# A nanobody against a bacterial DUF2442 domain-containing protein

Target sequence: MRTHKVLNITNTKLLDGYRIALSFDDGHQQIVDFTPFLSSSHHPCVRAYLDPSLFAQFDLRHGELVWGDFDLCFPIMDLYNNTLLHDGERLAVA

Starting nanobody, numbered sequentially along the chain: QVQLQESGGGLVQAGGSLRLSCAVSGSISNIFSLDWYRQAPGKQRELVASLLLGGLTYYADSVKGRFTITRDNAKNTVYLQMNSLKPEDTAVYYCHAEVPRGRYSYEKDDYWGQGTQVTVSS

Predicted structure:
């Protein structure tokens, strides 16, 4: 890769359930459904975000989607592609 | 500072169609999303469709494939085309806009229209 653009999230919109629409600074937009990730986790700190009021308290910090003080965050390309769950892989690590 | 006015509601037979309109005025340059919500008696208000700046659309599962949200930028009007209507679609439909309070901020101002009644008879 001869050049690499740093991607940033420029806007967010909470939809219904655990879905968030994201706008990226390259003009890409994605809808990410967090339900499969949240509901399949065995970690209590991740499962806490199944509380809708806690899930709604996400923030956009320096172009990144975060909850808490980076207690829950995701690689930006996984958000960009809506690929939070891979076959046999775990994606989000605090 | 954003004003929204819905029209086009009414009574329609099941299987019929309606087109709702939402005239948008005021400080419209900062609108991030234009949405339709609905509220049936005894139920919570629910999202029906969203149209984001940049053209992304979202539809609730209950209406996907039957409803279409569009915008006419020249008339500053958002439409909801509702096809194959069912009695379960009976509700007051609200136009809604989100305006971010700043760049990279999750805080937003919400603006609502007065609502328009849609009644679908069987």
């Amino acid at each position: 890769m001869r050049t690499h653009k740093v991607l940033n999230i420029t806007n967010t919109k909470l939809l219904d359930g655990y879905r968030i629409a994201l706008s990226f600074d390259d003009g890409h937009q994605q809808i990410v459904d967090f339900t499969p990730f949240l509901s399949s986790s065995h970690h209590p700190c991740v499962r806490a975000y199944l509380d809708p009021s806690l899930f709604a308290q996400f923030d956009l910090r320096h172009g990144e989607l975060v909850w808490g003080d980076f207690d829950l965050c995701f690689p930006i390309m996984d958000l960009y592609n809506n690929t939070l769950l891979h076959d046999g892989e775990r994606l989000a690590v605090a | 500072q954003v004003q929204l006015q819905e029209s086009g509601g009414g009574l329609v037979q099941a299987g019929g169609s309606l087109r709702l309109s939402c005239a948008v005025s005021g400080s419209i340059s900062n609108i991030f999303s234009l949405d339709w919500y609905r509220q049936a008696p005894g139920k919570q208000r629910e999202l029906v469709a969203s149209l984001l700046l940049g053209g992304l659309t979202y539809y609730a599962d209950s209406v996907k494939g039957r409803f279409t949200i569009t915008r006419d930028n020249a008339k500053n009007t958002v439409y909801l085309q509702m096809n194959s209507l069912k009695p379960e679609d009976t509700a007051v439909y609200y136009c809604h806009a989100e305006v971010p309070r700043g760049r990279y901020s999750y805080e937003k101002d919400d603006y609502w229209g007065q609502g328009t009644q849609v009644t679908v008879s069987s």

Every structure here was computed, and every outcome reflects a modelled interface rather than a measurement.

## CDR1 and CDR2 near target Lys13 and Gln29

The first mutant combined Ser33Thr in CDR1 with Gly55Phe in CDR2 and scored below its parent, the starting design. Thr33 still packed against target Lys13 but lacked the serine's hydrogen bond to it, while Phe55, like the glycine, only grazed target Gln29. Binder Leu53 also lost its backbone hydrogen bond to Gln29. New contacts from binder Tyr37 to Lys13 and binder Leu52 to target Ala21 apparently did not compensate.

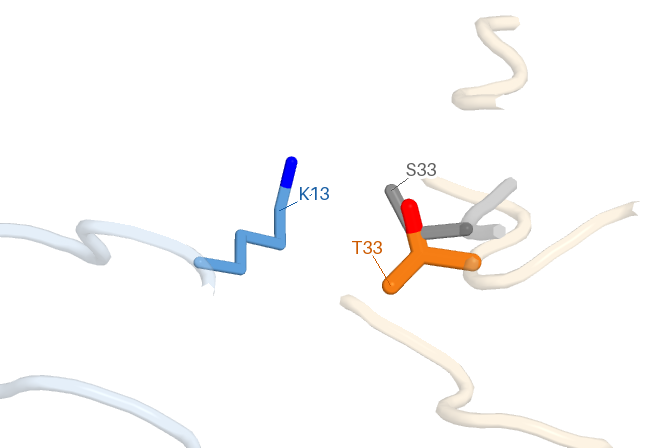
Ser33Thr beside target Lys13, with the old side chain in gray, the new one in orange and target residues in blue. Only one of the repeated predictions is pictured each time, with dashes for its possible hydrogen bonds; only those that persist from model to model count as bonds in the text.

Asn30Ser with Leu56Met was predicted to be tolerated, scoring about level with the parent, which was kept. Binder position 30 had no lasting target contact with either residue. Met56 preserved the leucine's packing on target Gln29 and Ile31 and also reached Gln30, suggesting that another flexible hydrophobic side chain could fill this role.

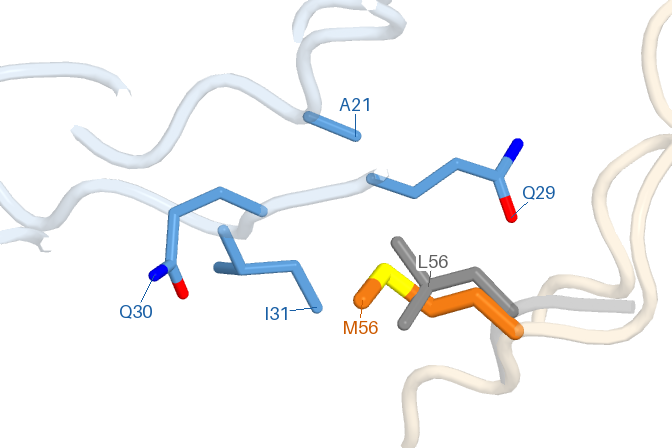
Leu56Met with target Ala21, Gln29, Gln30 and Ile31.

Ser50Pro and Leu52Asn together were predicted to destabilize the complex severely. In the parent, Ser50 lay at the fringe of target Lys13 and Leu15, and Leu52 brushed Lys13, Ala21 and Gln29. The mutant could not be placed reliably on the target. Proline may have distorted the binder's strand, or asparagine may have been too polar for the site.

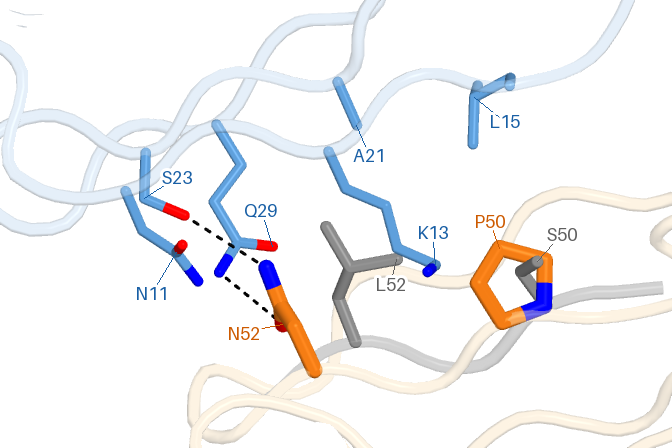
Leu52Asn and Ser50Pro with target Asn11, Lys13, Leu15, Ala21, Ser23 and Gln29.

## CDR2 along the target's strands

With Gly55Asn alone, predicted binding was weaker. Asn55 made no more than the glycine's glancing contact with target Gln29, but its neighbors shifted: the backbone hydrogen bond to Gln29 passed from Leu53 to Gly54, and binder Phe32 and Leu52 gained packing on target Lys13 and Ala21, respectively. Both replacements of Gly55 coincided with loss of the Leu53 bond, so the loop probably relied on glycine's backbone freedom.

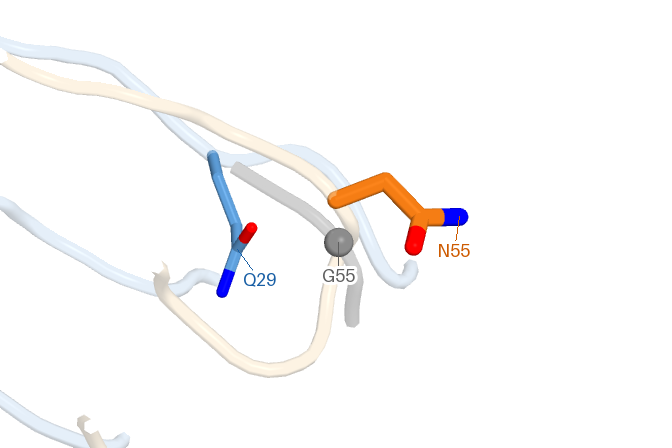
Gly55Asn next to target Gln29.

Pairing Gly55Asn with Leu56Ser gave a mutant that scored far below the parent and had no dependable binding pose. Since Gly55Asn alone had done less harm, the further drop pointed to Leu56Ser. Serine was probably too small and polar to cover target Gln29 and Ile31 as leucine and methionine had.

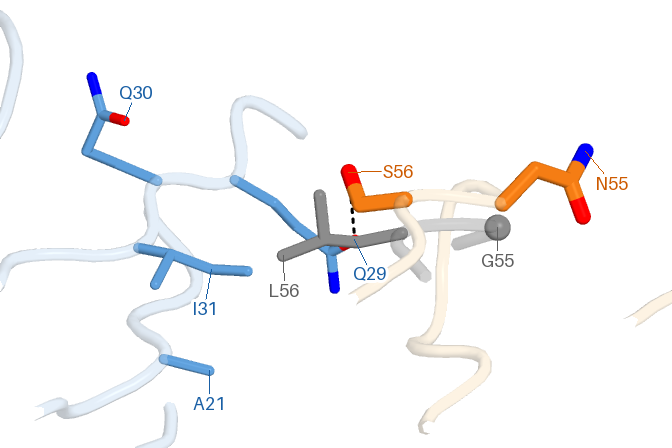
Leu56Ser and Gly55Asn with target Ala21, Gln29, Gln30 and Ile31.

The single edit Tyr58Gln was predicted to be highly damaging. Binder Tyr58 had packed against target Leu15, Asp16, Arg19 and Ile31 and hydrogen-bonded to Asp16 and Arg19. With glutamine, the binder's position became uncertain. Glutamine can form hydrogen bonds too, so the likelier loss was the broad aromatic face.

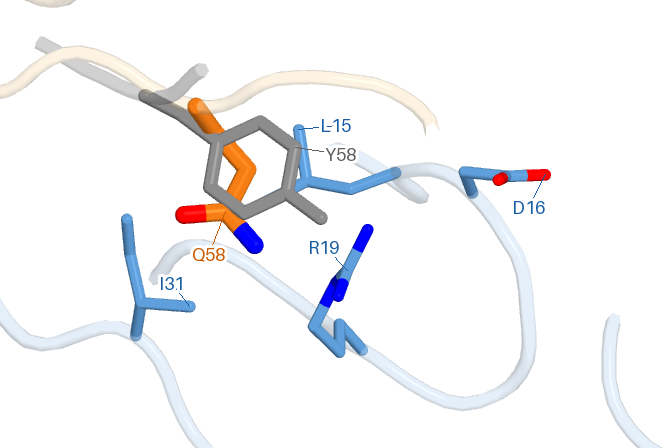
Tyr58Gln with target Leu15, Asp16, Arg19 and Ile31.

Leu53Trp plus Thr57Leu weakened predicted binding. Trp53 kept the backbone hydrogen bond to target Gln29, and Leu57, like the threonine, hardly reached target Ile31, so the added bulk brought no new contact of its own. Elsewhere, binder Leu56 gained packing on target Gln30 and binder Tyr106 lost it on target Asp59. These small shifts did not clearly explain the decline.

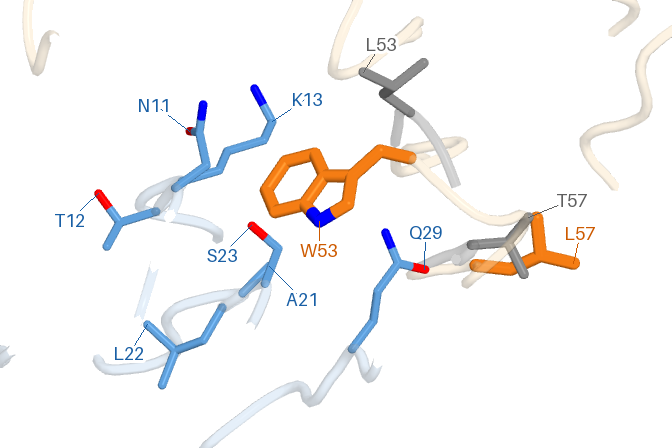
Leu53Trp and Thr57Leu with target Asn11, Thr12, Lys13, Ala21, Leu22, Ser23 and Gln29.

For Leu52Glu, predicted binding was much weaker, and no convincing pose emerged. Although Leu52 had only brushed the target, a nearby positive charge on target Lys13 did not make glutamate a substitute. The site, bordered by target Ala21, may have been too enclosed for a polar group, which would also fit the mutant carrying Leu52Asn.

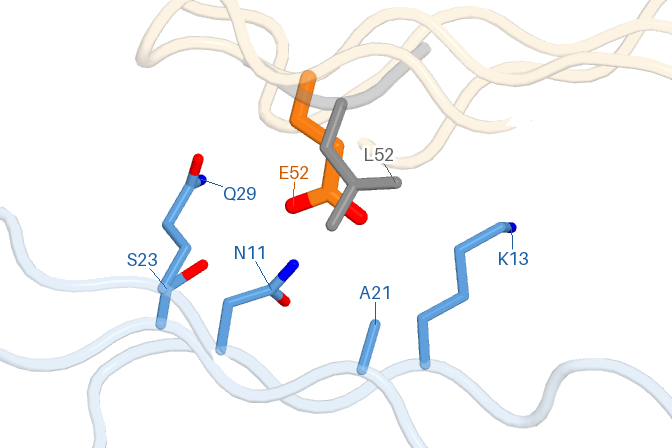
Leu52Glu with target Asn11, Lys13, Ala21, Ser23 and Gln29.

## CDR3 near target Asp59 and Leu60

Pro100Ser with Tyr106His was predicted to stabilize the complex, and this mutant became the parent. Binder position 100 stayed at the margin of target Asn11. Where Tyr106 had packed on target Asp59, His106 hydrogen-bonded to it and packed on target Leu60. The smaller, polar ring may have suited this spot, though a change in loop flexibility from Ser100 could also have contributed.

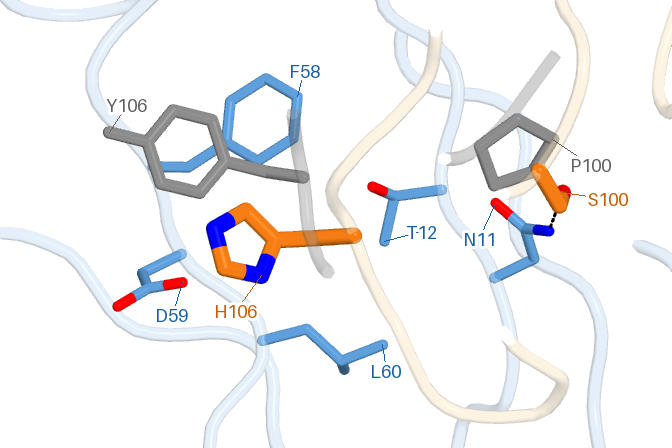
Tyr106His and Pro100Ser with target Asn11, Thr12, Phe58, Asp59 and Leu60.

## The surface around target Lys13 and Leu15

Asp35Trp combined with Leu52Gln scored far below the new parent. In that parent, binder Asp35 formed a salt bridge with target Lys13, and Leu52 packed against the same lysine. The mutant, which had no trustworthy pose, replaced the acid with a bulky ring and the leucine with a polar group. Either edit could have been responsible.

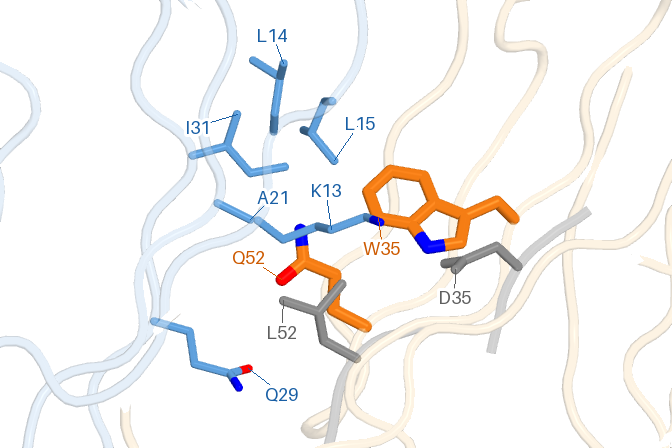
Leu52Gln and Asp35Trp with target Lys13, Leu14, Leu15, Ala21, Gln29 and Ile31.

Ser50Tyr alongside Tyr58Gln was predicted to destabilize the complex greatly, again leaving the pose unresolved. Tyr58Gln had done as much alone in the earlier parent, so little could be learned about Ser50Tyr. A ring at binder position 50, near target Lys13 and Leu15, evidently did not make up for the one removed from position 58.

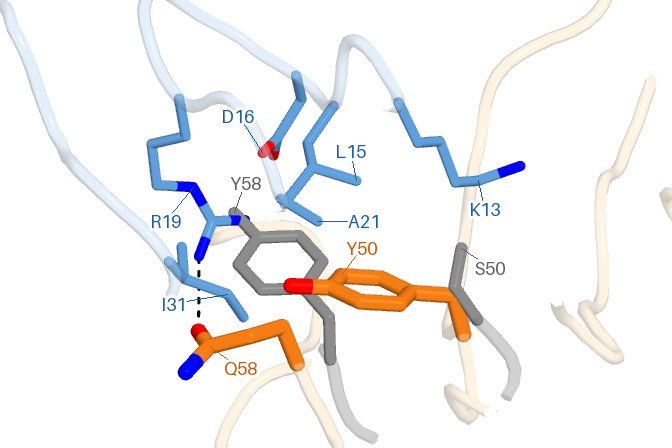
Tyr58Gln and Ser50Tyr with target Lys13, Leu15, Asp16, Arg19, Ala21 and Ile31.

Tyr58Phe and Tyr104Phe were jointly predicted to be advantageous, and both were carried forward. Phe58 gave up the hydrogen bonds to target Asp16 and Arg19 but kept the packing on them and on Leu15 and Ile31. This supported the idea that the ring mattered more than the hydroxyl. Binder position 104 had no stable target contact in this parent or the mutant, and the contacts did not reveal which edit produced the gain.

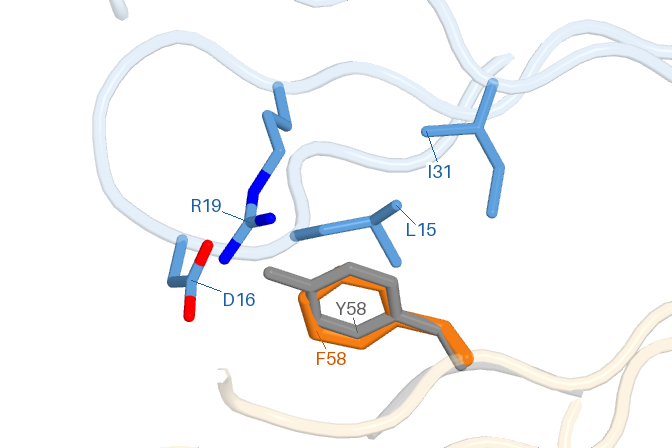
Tyr58Phe with target Leu15, Asp16, Arg19 and Ile31.

The mutant carrying Gly54Leu and Phe58Ile had far weaker predicted binding and could not be positioned with confidence. Branched isoleucine, although hydrophobic, may not have covered the target patch from Leu15 to Ile31 as the flat ring did. Alternatively, replacing Gly54, at the edge of target Gln29, may have strained the CDR2 loop.

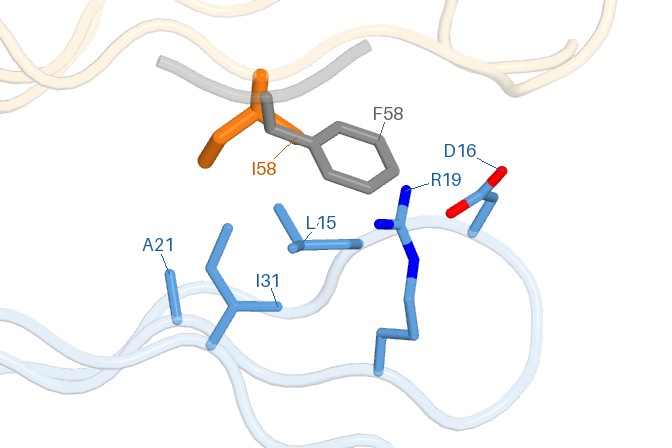
Phe58Ile with target Leu15, Asp16, Arg19, Ala21 and Ile31.

## CDR1 and CDR3 along target Asn11 to Lys13

Phe32Leu scored above the parent and replaced it. Binder Phe32 had packed on target Asn11, whereas Leu32 made only slight contact there. The contacts therefore did not account for the improvement, although a smaller side chain might have let CDR1 settle more comfortably.

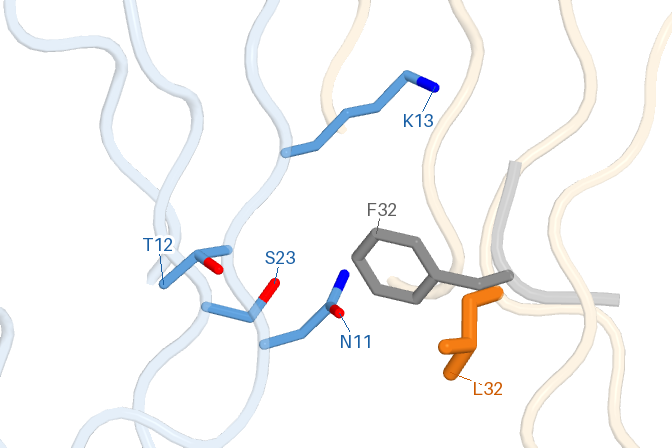
Phe32Leu with target Asn11, Thr12, Lys13 and Ser23.

On its own, Asp35Thr was predicted to be damaging. The salt bridge to target Lys13 disappeared, and neutral Thr35 scarcely met the lysine. Binder Ser33 also lost its hydrogen bond to Lys13, and Leu52 its packing, suggesting that the acid had held the lysine in place for its other partners.

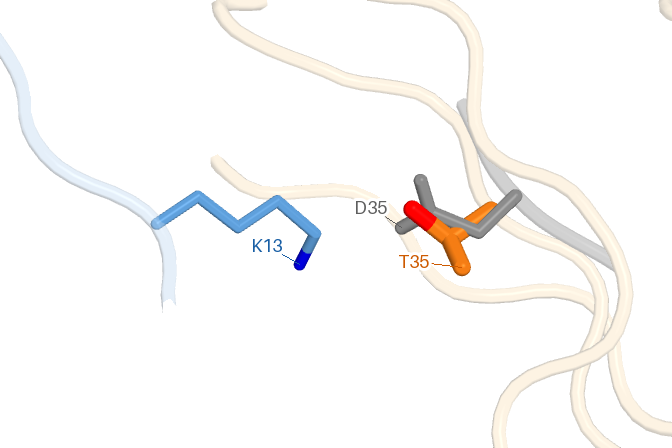
Asp35Thr beside target Lys13.

Ser33Gly together with Lys108Gly scored far below the parent, with no reliable pose. Binder Ser33 had hydrogen-bonded to and packed on target Lys13, while binder Lys108 had hydrogen-bonded to target Asn11 and the backbone of Thr12. The glycines removed these side chains and may have loosened both loops, but their separate effects were not tested.

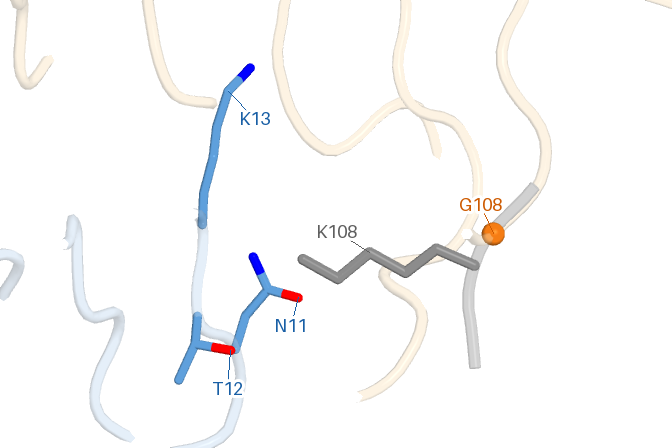
Lys108Gly with target Asn11, Thr12 and Lys13.

## The interface as a whole

The best design overall carried Phe32Leu, Tyr58Phe, Pro100Ser, Tyr104Phe and Tyr106His. It scored far above the starting nanobody and had a confidently predicted interface.

Final sequence: QVQLQESGGGLVQAGGSLRLSCAVSGSISNILSLDWYRQAPGKQRELVASLLLGGLTFYADSVKGRFTITRDNAKNTVYLQMNSLKPEDTAVYYCHAEVSRGRFSHEKDDYWGQGTQVTVSS

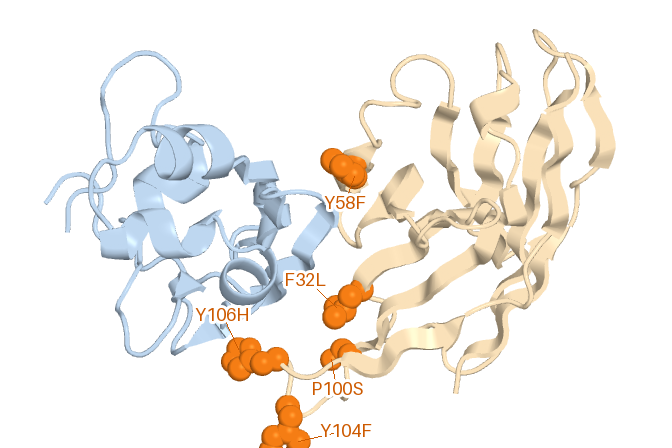
The whole final complex, with the target in pale blue, the binder in pale orange and side chains that differ from the start as orange spheres.

The predictions favored a binder that surrounded target Lys13, with acids at positions 35 and 98 for salt bridges, serine at 33 for a hydrogen bond and leucine at 52 for packing. They also favored an aromatic ring at binder position 58 over target Leu15, Asp16, Arg19 and Ile31, with no need for a hydroxyl. Framework Leu47 and Asp61, which were never edited, flanked it by contacting target Leu15 and Arg19, respectively.

Near target Gln29 and Ile31, the preferred CDR2 had glycine at 55, backbone hydrogen bonds to Gln29, and leucine or methionine at 56. In CDR3 of the final model, Lys108 bonded to target Asn11 and Thr12, and His106 packed on target Leu60. At binder position 32, leucine was preferred to phenylalanine.

The predictions argued against removing the ring at binder position 58 or the acid at 35, putting polar residues at 52 or 56, and adding a side chain at 55.